# Nanobody interface design against exosporium protein C

The target is exosporium protein C from Cohnella xylanilytica, possibly a single domain of it, and the binder is a 113-residue nanobody. All structures here are models, and every effect on binding is a prediction drawn from them.

Target sequence: MPVVLNYNATVVTPTVNGTSIPIPLAPGGVGVAAVVVNVPNSNQRFVEIKATVGLQGTSGIGGVLFVLFRDGVEIYRFRQDLLNGFNQYALVTLQAVDGNATVGPHTYTLGAQIQTPSSLVAAAVGPIDISATVIG

Starting nanobody: DVQLQASGGGSVQAGGSLRLSCVASQNDISKYAVGWYRQVPGSQRERVALIVSVFTFYAGSVEGRFTISRDNAKNSIYLQMNNLKPEDSAVYYCRAVRGKEYWGQGTQVTVSS

The predicted pose of the binder on its target:
């Protein structure tokens, strides 16, 4: 029977329009959220990462790429398109499973960039949170 | 292997500024995740700022006051610290990671009220 071995979360803002983090075009990027979790010694362990990112596109269309890292190593890529061109809100929820974390503390970081070519102007406006749950 | 040398610490009054530098040698760190951490005696090291790929991340307690940057031509990482507070006093360490992690020797920052 798997159990929760540890947990941590970061809430950047719990509400829509609680922040405004412009998302640059590639090759630029911006950090959205990060969380540290300690992975205990266990025979079998996984880290489940969940995040919520509220987006707003104000003009244009394109795709927002989300990249998740463990300690600087990319583990997941996600894409959310904004295709209305006209003040579009989108709520992105993501989940990743990491079976490769070693014992000890690990930092999970979520970055965002707009894929090129694109006319999209967008920001992360909230809510924004990220959590890491160690299961084993 | 990477060798990191941190510098730029010192004493400053609250509200002041300092700039930390970290110079890497023996290997180019342009492709590494890099960052600054700090430690108060008796506590674990805490993350202050990271650059992972093109993305930057800050601890909430320093957001808006600290800026991390890197200069790949000089193989160097910087932390500009503005509006310093007594609670920012710590030993600051730079870190570079790409699979393996490497740490600099710390530099002391002391902020007096």

Residues are numbered sequentially along each chain, not by an antibody scheme.

The starting design rests its CDR2 loop on a surface made largely of target strands. Binder F55 lies against target G29, V30, V67, F69, G111 and A112, while binder T56 forms a backbone hydrogen bond with target G31. Nearby, binder V52 packs against target F69 and G72, and binder V54 against target G28 and G29. Each design is compared with the baseline, the best design up to that point.

## The CDR2 and CDR3 loops

The first design combines the binder swaps S53K, F57I, V97E and R98S. Beforehand, S53 touches target F69, and F57 covers target G31, A33, T109 and L110. In CDR3, V97 grazes target D71 and R98 has no lasting contact. Computed binding goes up, and all four swaps enter the baseline.

K53 stays on target F69, and I57 lies on target G31, A33 and A34. E97 packs against target P105 and H106 and hydrogen-bonds to T107 and the H106 backbone, despite sitting near the like-charged D71. S98 hydrogen-bonds to target D71, which binder A33 now also touches. The new polar contacts plausibly help, but no swap can be credited individually.

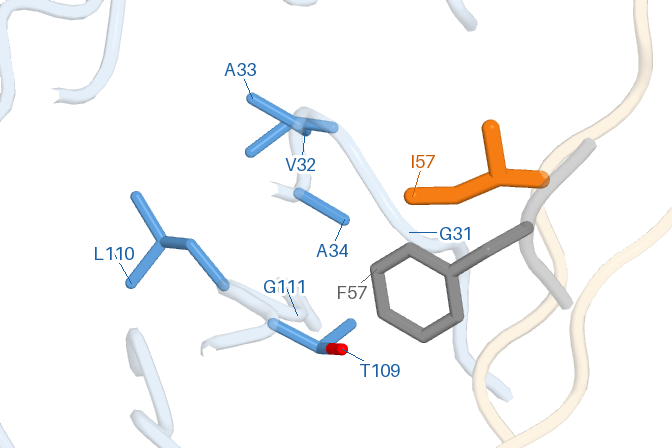
F57I near target G31, A33, A34 and T109, with the old side chain gray, the new one orange and target residues blue. The close-ups each come from a single predicted structure, whose polar contacts are dashed; the discussion ignores those that don't recur across predictions.

Next, T56I alters the binder residue whose backbone pairs with target G31. This design is predicted to bind worse and is set aside. The hydrogen bond survives, as it does not use the side chain, so the contacts leave the decline unexplained.

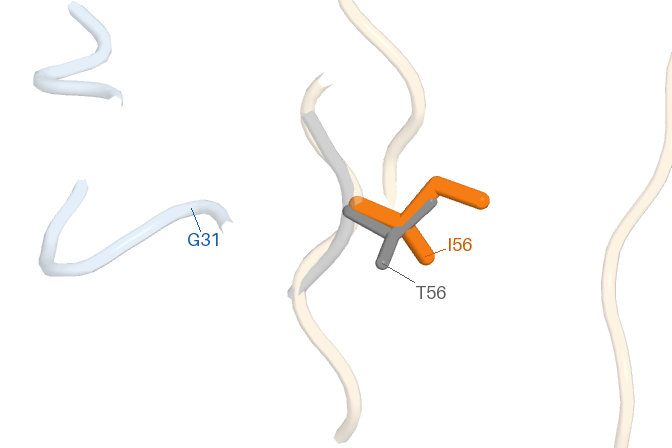
T56I beside target G31.

## CDR1 and the pairing with the target backbone

K31F replaces a CDR1 lysine that makes a backbone hydrogen bond with target G72. The swap is expected to reduce affinity sharply. F31 only brushes G72, and binder E97 loses its bond to the target H106 backbone. The bulky ring may shift CDR1 enough to disturb neighboring CDR3.

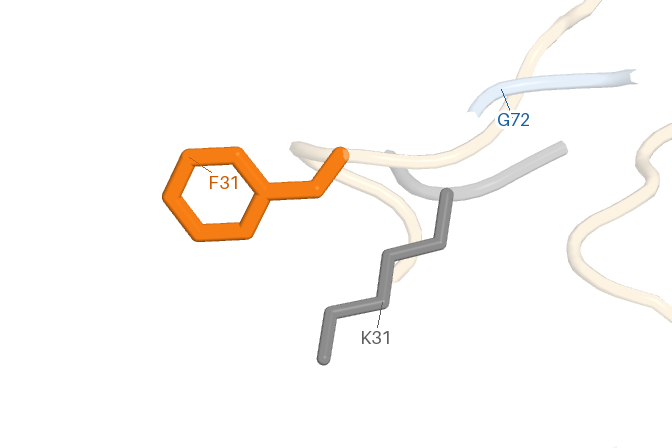
K31F beside target G72.

The following design pairs V34A with T56I. Binder V34 has no stable contact with the target, and T56 holds the backbone bond to target G31. The pair is computed to be favorable, and both swaps join the baseline.

Binder A34 also stays clear of the target, and I56 keeps the bond. Because T56I alone is unfavorable, the gain appears to depend on V34A, by itself or in concert with I56. A smaller side chain could change how the loops settle, though the contacts show no mechanism.

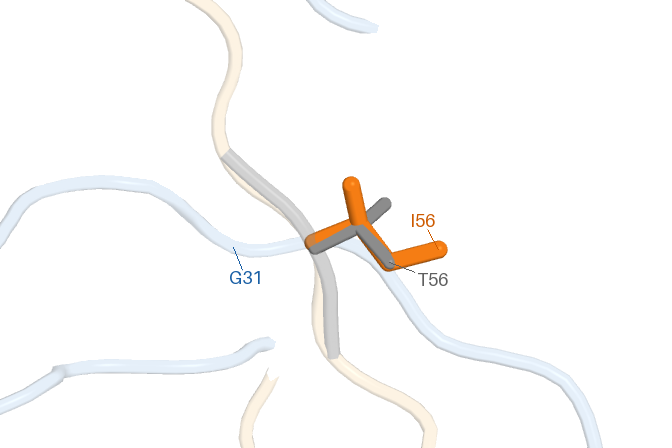
T56I, introduced alongside V34A, next to target G31.

## The hydrophobic patch and the CDR3 edge

K31L, A33Y, F55W and G99H are introduced together. In the baseline, binder K31 skims target G72, binder A33 touches target D71, and F55 fills its patch, now reaching target Q113 as well. The G99 backbone hydrogen-bonds to target D71 and P105. By the model, this design is far less likely to bind, and it finds no reliable placement on the target. Enlarging the residues at 33, 55 and 99 may crowd the interface, but the cause cannot be isolated.

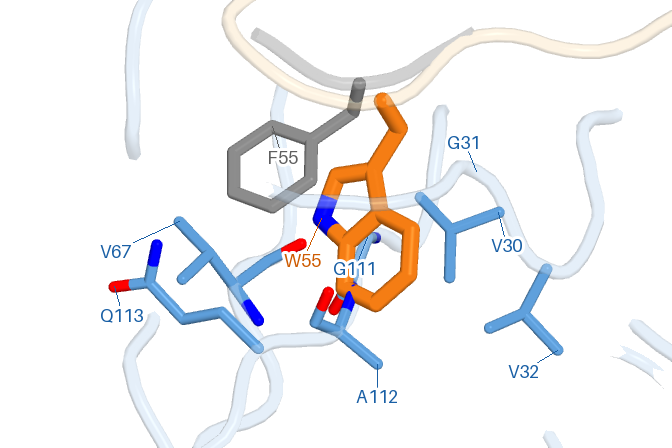
F55W laid onto the baseline pose, near target V30, V67, G111 and A112.

Another design carries I56V and G99R, changing the binder residues whose backbones bond to target G31 and to target D71 and P105, respectively. Computed binding goes down steeply. V56 retains its bond, whereas R99 bonds through its backbone to target T102 instead, and binder E97 now packs against target D71. Arginine may fit this edge poorly, or the shorter side chain at 56 may matter, and the design does not separate the two.

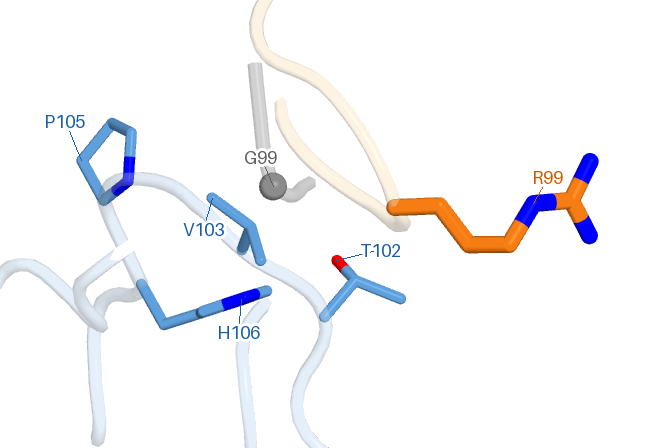
G99R near target T102, V103, P105 and H106.

F55Q and S98L exchange the binder's ring on the patch around target V30, V67 and F69, and the serine resting on target D71. The combination is computed to be strongly unfavorable. No dependable pose emerges. Polar glutamine is probably a poor substitute for phenylalanine on this mostly nonpolar surface, although L98 may contribute.

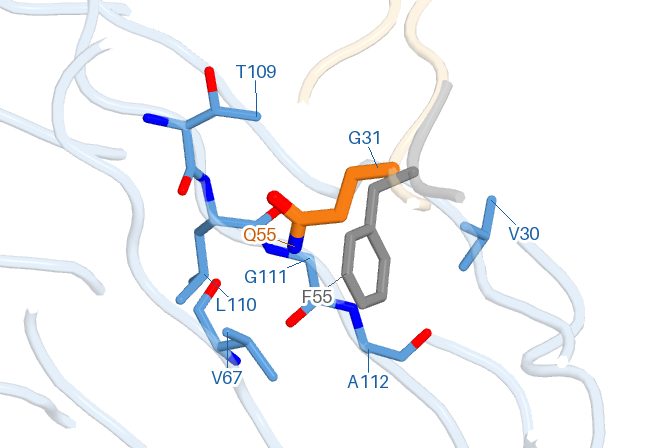
F55Q laid onto the baseline pose, near target V30, G31, V67 and G111.

V54G and E97S both shorten binder side chains. V54 lightly touches target P27, G28, G29 and Q113, while E97 packs on target P105 and H106 and bonds to H106 and T107. The design is predicted to bind much worse.

G54 keeps only a faint contact with target G29. S97 hydrogen-bonds to target D71 and T107 but no longer reaches P105 or H106, and binder A33 gains contact with T107. Removing the like charge beside D71 is not enough here, perhaps because packing is lost and glycine loosens CDR2.

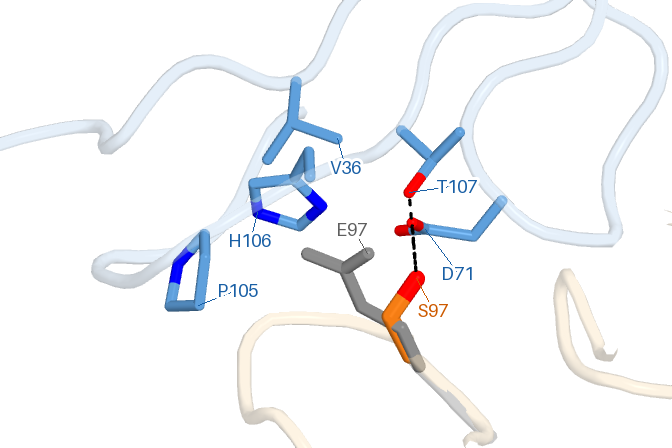
E97S near target D71, P105, H106 and T107.

Y32R changes a CDR1 tyrosine in glancing contact with target D71 and G72. The swap is expected to reduce affinity. R32 is just as peripheral and forms no salt bridge with D71. The contacts offer no explanation, though the tyrosine may help support the binder's own loops.

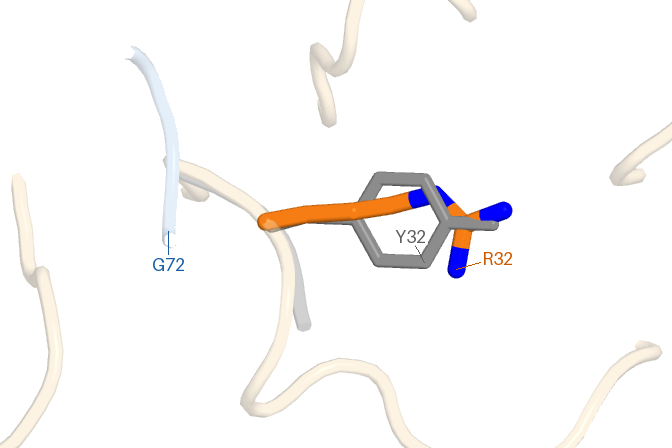
Y32R beside target G72.

F55Q is then paired with S98K, again replacing the binder residues on the hydrophobic patch and on target D71. Computed binding falls a long way, and the model cannot place the nanobody with confidence. The result is the same with lysine or leucine at 98, which points to the shared loss of F55 as the likely cause.

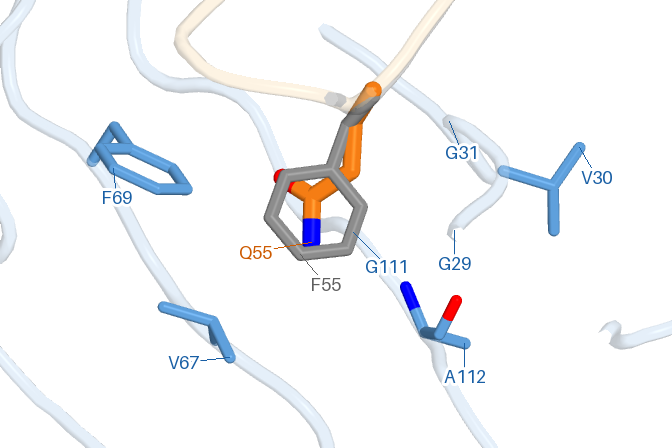
F55Q laid onto the baseline pose, near target G29, V30, V67 and F69.

## The flanks of CDR2

I57K puts a charge where binder I57 lies on target G31, A33 and A34. This design is predicted to bind far worse. K57 still touches target G31 and A33 but loses A34, while binder L50 gains contact with target T109. These small, nonpolar target residues offer lysine no charged partner, which probably makes it costly to bury.

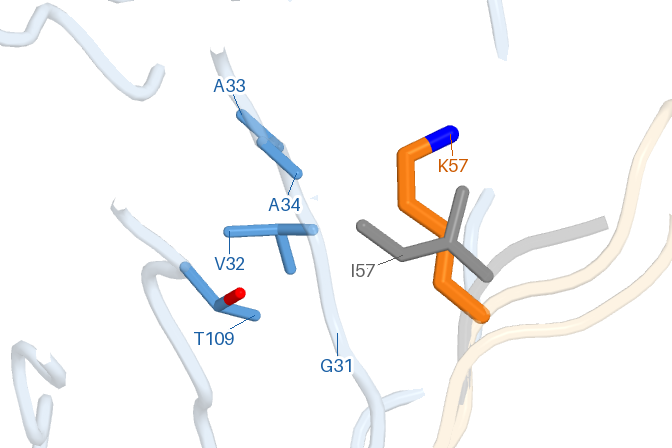
I57K near target G31, V32, A33, A34 and T109.

A broader design combines A33R, L50T, F55L and I57W. Binder A33 sits on target D71, and L50 skims target A34, T107 and T109. F55 occupies its patch, and I57 covers target G31, A33 and A34. The set is expected to reduce affinity greatly, and no trustworthy pose results. Leucine may underfill the patch while arginine and tryptophan crowd their sites, but the effects cannot be told apart.

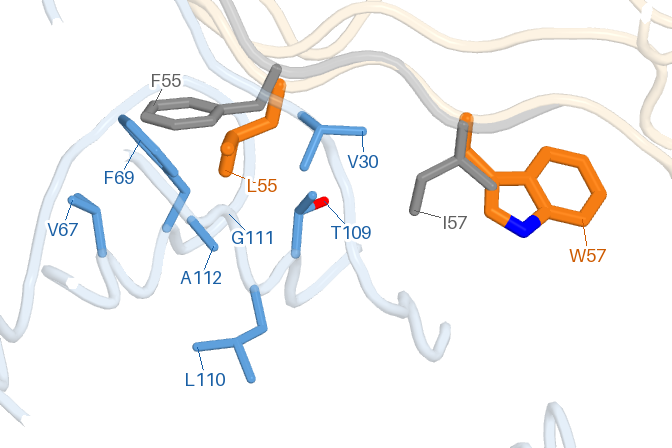
F55L and I57W laid onto the baseline pose, near target V30, V67, F69 and T109.

V54R and S98E place charges at the binder's light contact with the target P27–G29 loop and Q113, and at its contact with target D71. The design is less likely to bind, by the model. R54 grazes target P27 and G29, E98 grazes target D71 and V73, and binder F55 loses target Q113. Repulsion between E98 and D71 is one possible cause, and a slight displacement of F55 by R54 is another.

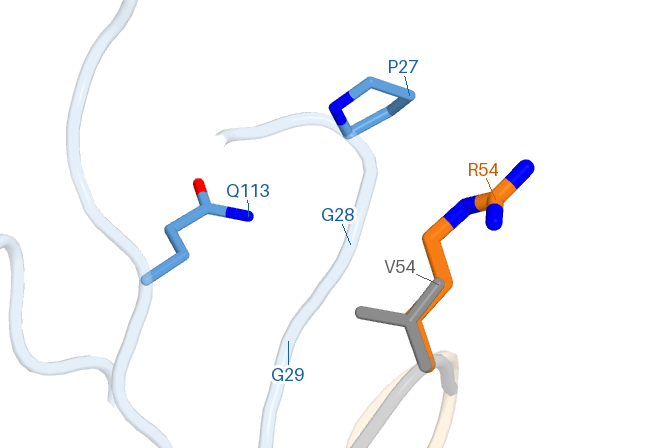
V54R near target P27, G28, G29 and Q113.

## Contacts with the target's loops

G99N adds a side chain to the binder glycine whose backbone bonds to target D71 and P105. Computed binding is essentially unchanged, and the baseline keeps G99. N99 instead packs against target T102 and bonds to it through the backbone, while binder E97 packs on target D71. The new contacts seem to offset those lost, so glycine is not indispensable. R99 makes the same change of backbone partner, so that change alone is unlikely to explain the earlier drop.

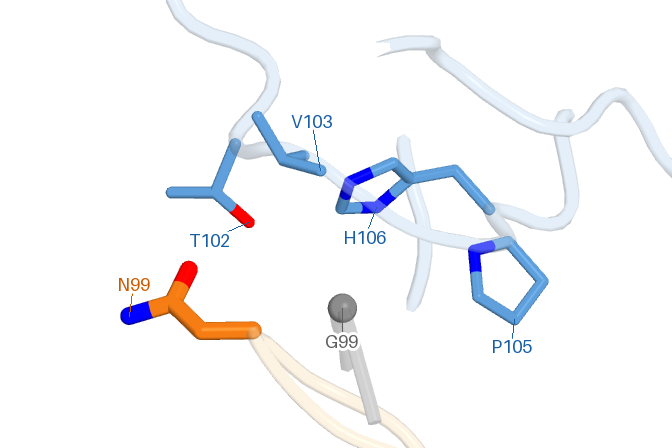
G99N near target T102, V103, P105 and H106.

E97V with G99D moves the acidic group along CDR3. Beforehand, binder E97 bonds to target H106 and T107, and G99 to target D71 and P105. The pair is computed to be unfavorable. V97 and D99 make only glancing contacts, both including target D71 and P105, and neither forms a hydrogen bond with the target. Losing the polar attachments at both positions probably loosens the loop.

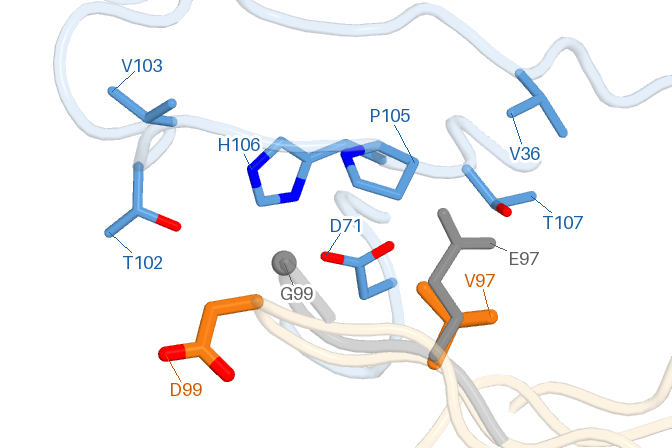
E97V and G99D near target D71, T102, P105, H106 and T107.

S98R restores the starting residue where binder S98 rests on target D71. The swap is expected to enhance affinity, and it becomes part of the baseline.

R98 packs against target V73, with no salt bridge to D71. Elsewhere, binder L50 gains target T109, E97 packs on target D71, and the G99 backbone bonds to target T102, while binder E101 leaves target P105. The long side chain and the resettled loop may both help, and the positive charge could ease the closeness of E97 and D71.

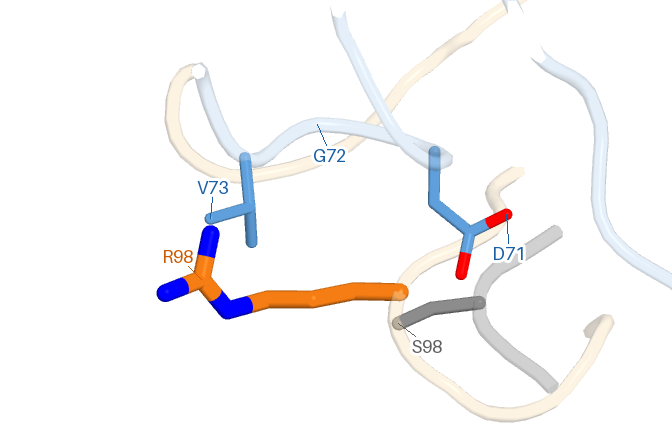
S98R near target D71, G72 and V73.

V54T replaces a methyl with a hydroxyl on the binder valine that now packs against target G28. Computed binding goes down markedly. T54 hydrogen-bonds to the target P27 backbone, but the packing on G28 is gone and binder I57 loses target A34. The new bond may draw CDR2 out of its better nonpolar fit.

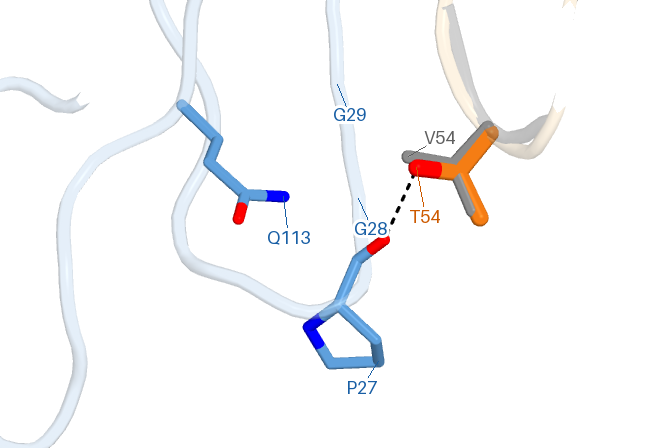
V54T near target P27, G28, G29 and Q113.

## What the target favors

The best design overall is the baseline reached with S98R. It differs from the start by V34A, S53K, T56I, F57I and V97E, and it is predicted to bind far better, with a confidently modeled interface.

Final nanobody: DVQLQASGGGSVQAGGSLRLSCVASQNDISKYAAGWYRQVPGSQRERVALIVKVFIIYAGSVEGRFTISRDNAKNSIYLQMNNLKPEDSAVYYCRAERGKEYWGQGTQVTVSS

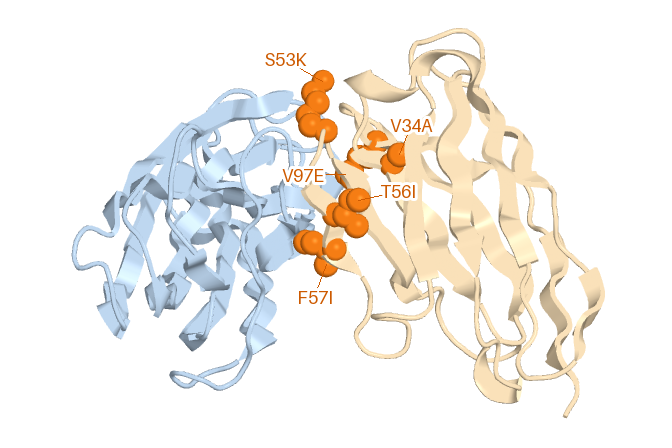
The final complex, with the target pale blue, the binder pale orange and side chains that differ from the start as orange spheres.

The predictions favor a largely nonpolar CDR2 built around binder F55, on the patch formed by target V30, V67, F69, G111 and A112. Every design replacing F55 loses a reliable pose, though each also carries other swaps. Binder V54 suits target G28, and I57 suits target G31, A33 and A34. Binder L50, V52 and K53 extend the packing over target T109 and F69. Position 56 bonds through its backbone, and isoleucine there is favored only together with binder A34.

In CDR3, the predictions favor E97 for its hydrogen bonds to target T107, R98 for its reach to target V73, and glycine or possibly asparagine at 99. They disfavor threonine at binder position 54, lysine at 57, phenylalanine at 31 and arginine at 32. An added hydrogen bond or charge appears to be a poor trade when it disturbs the close packing of CDR2.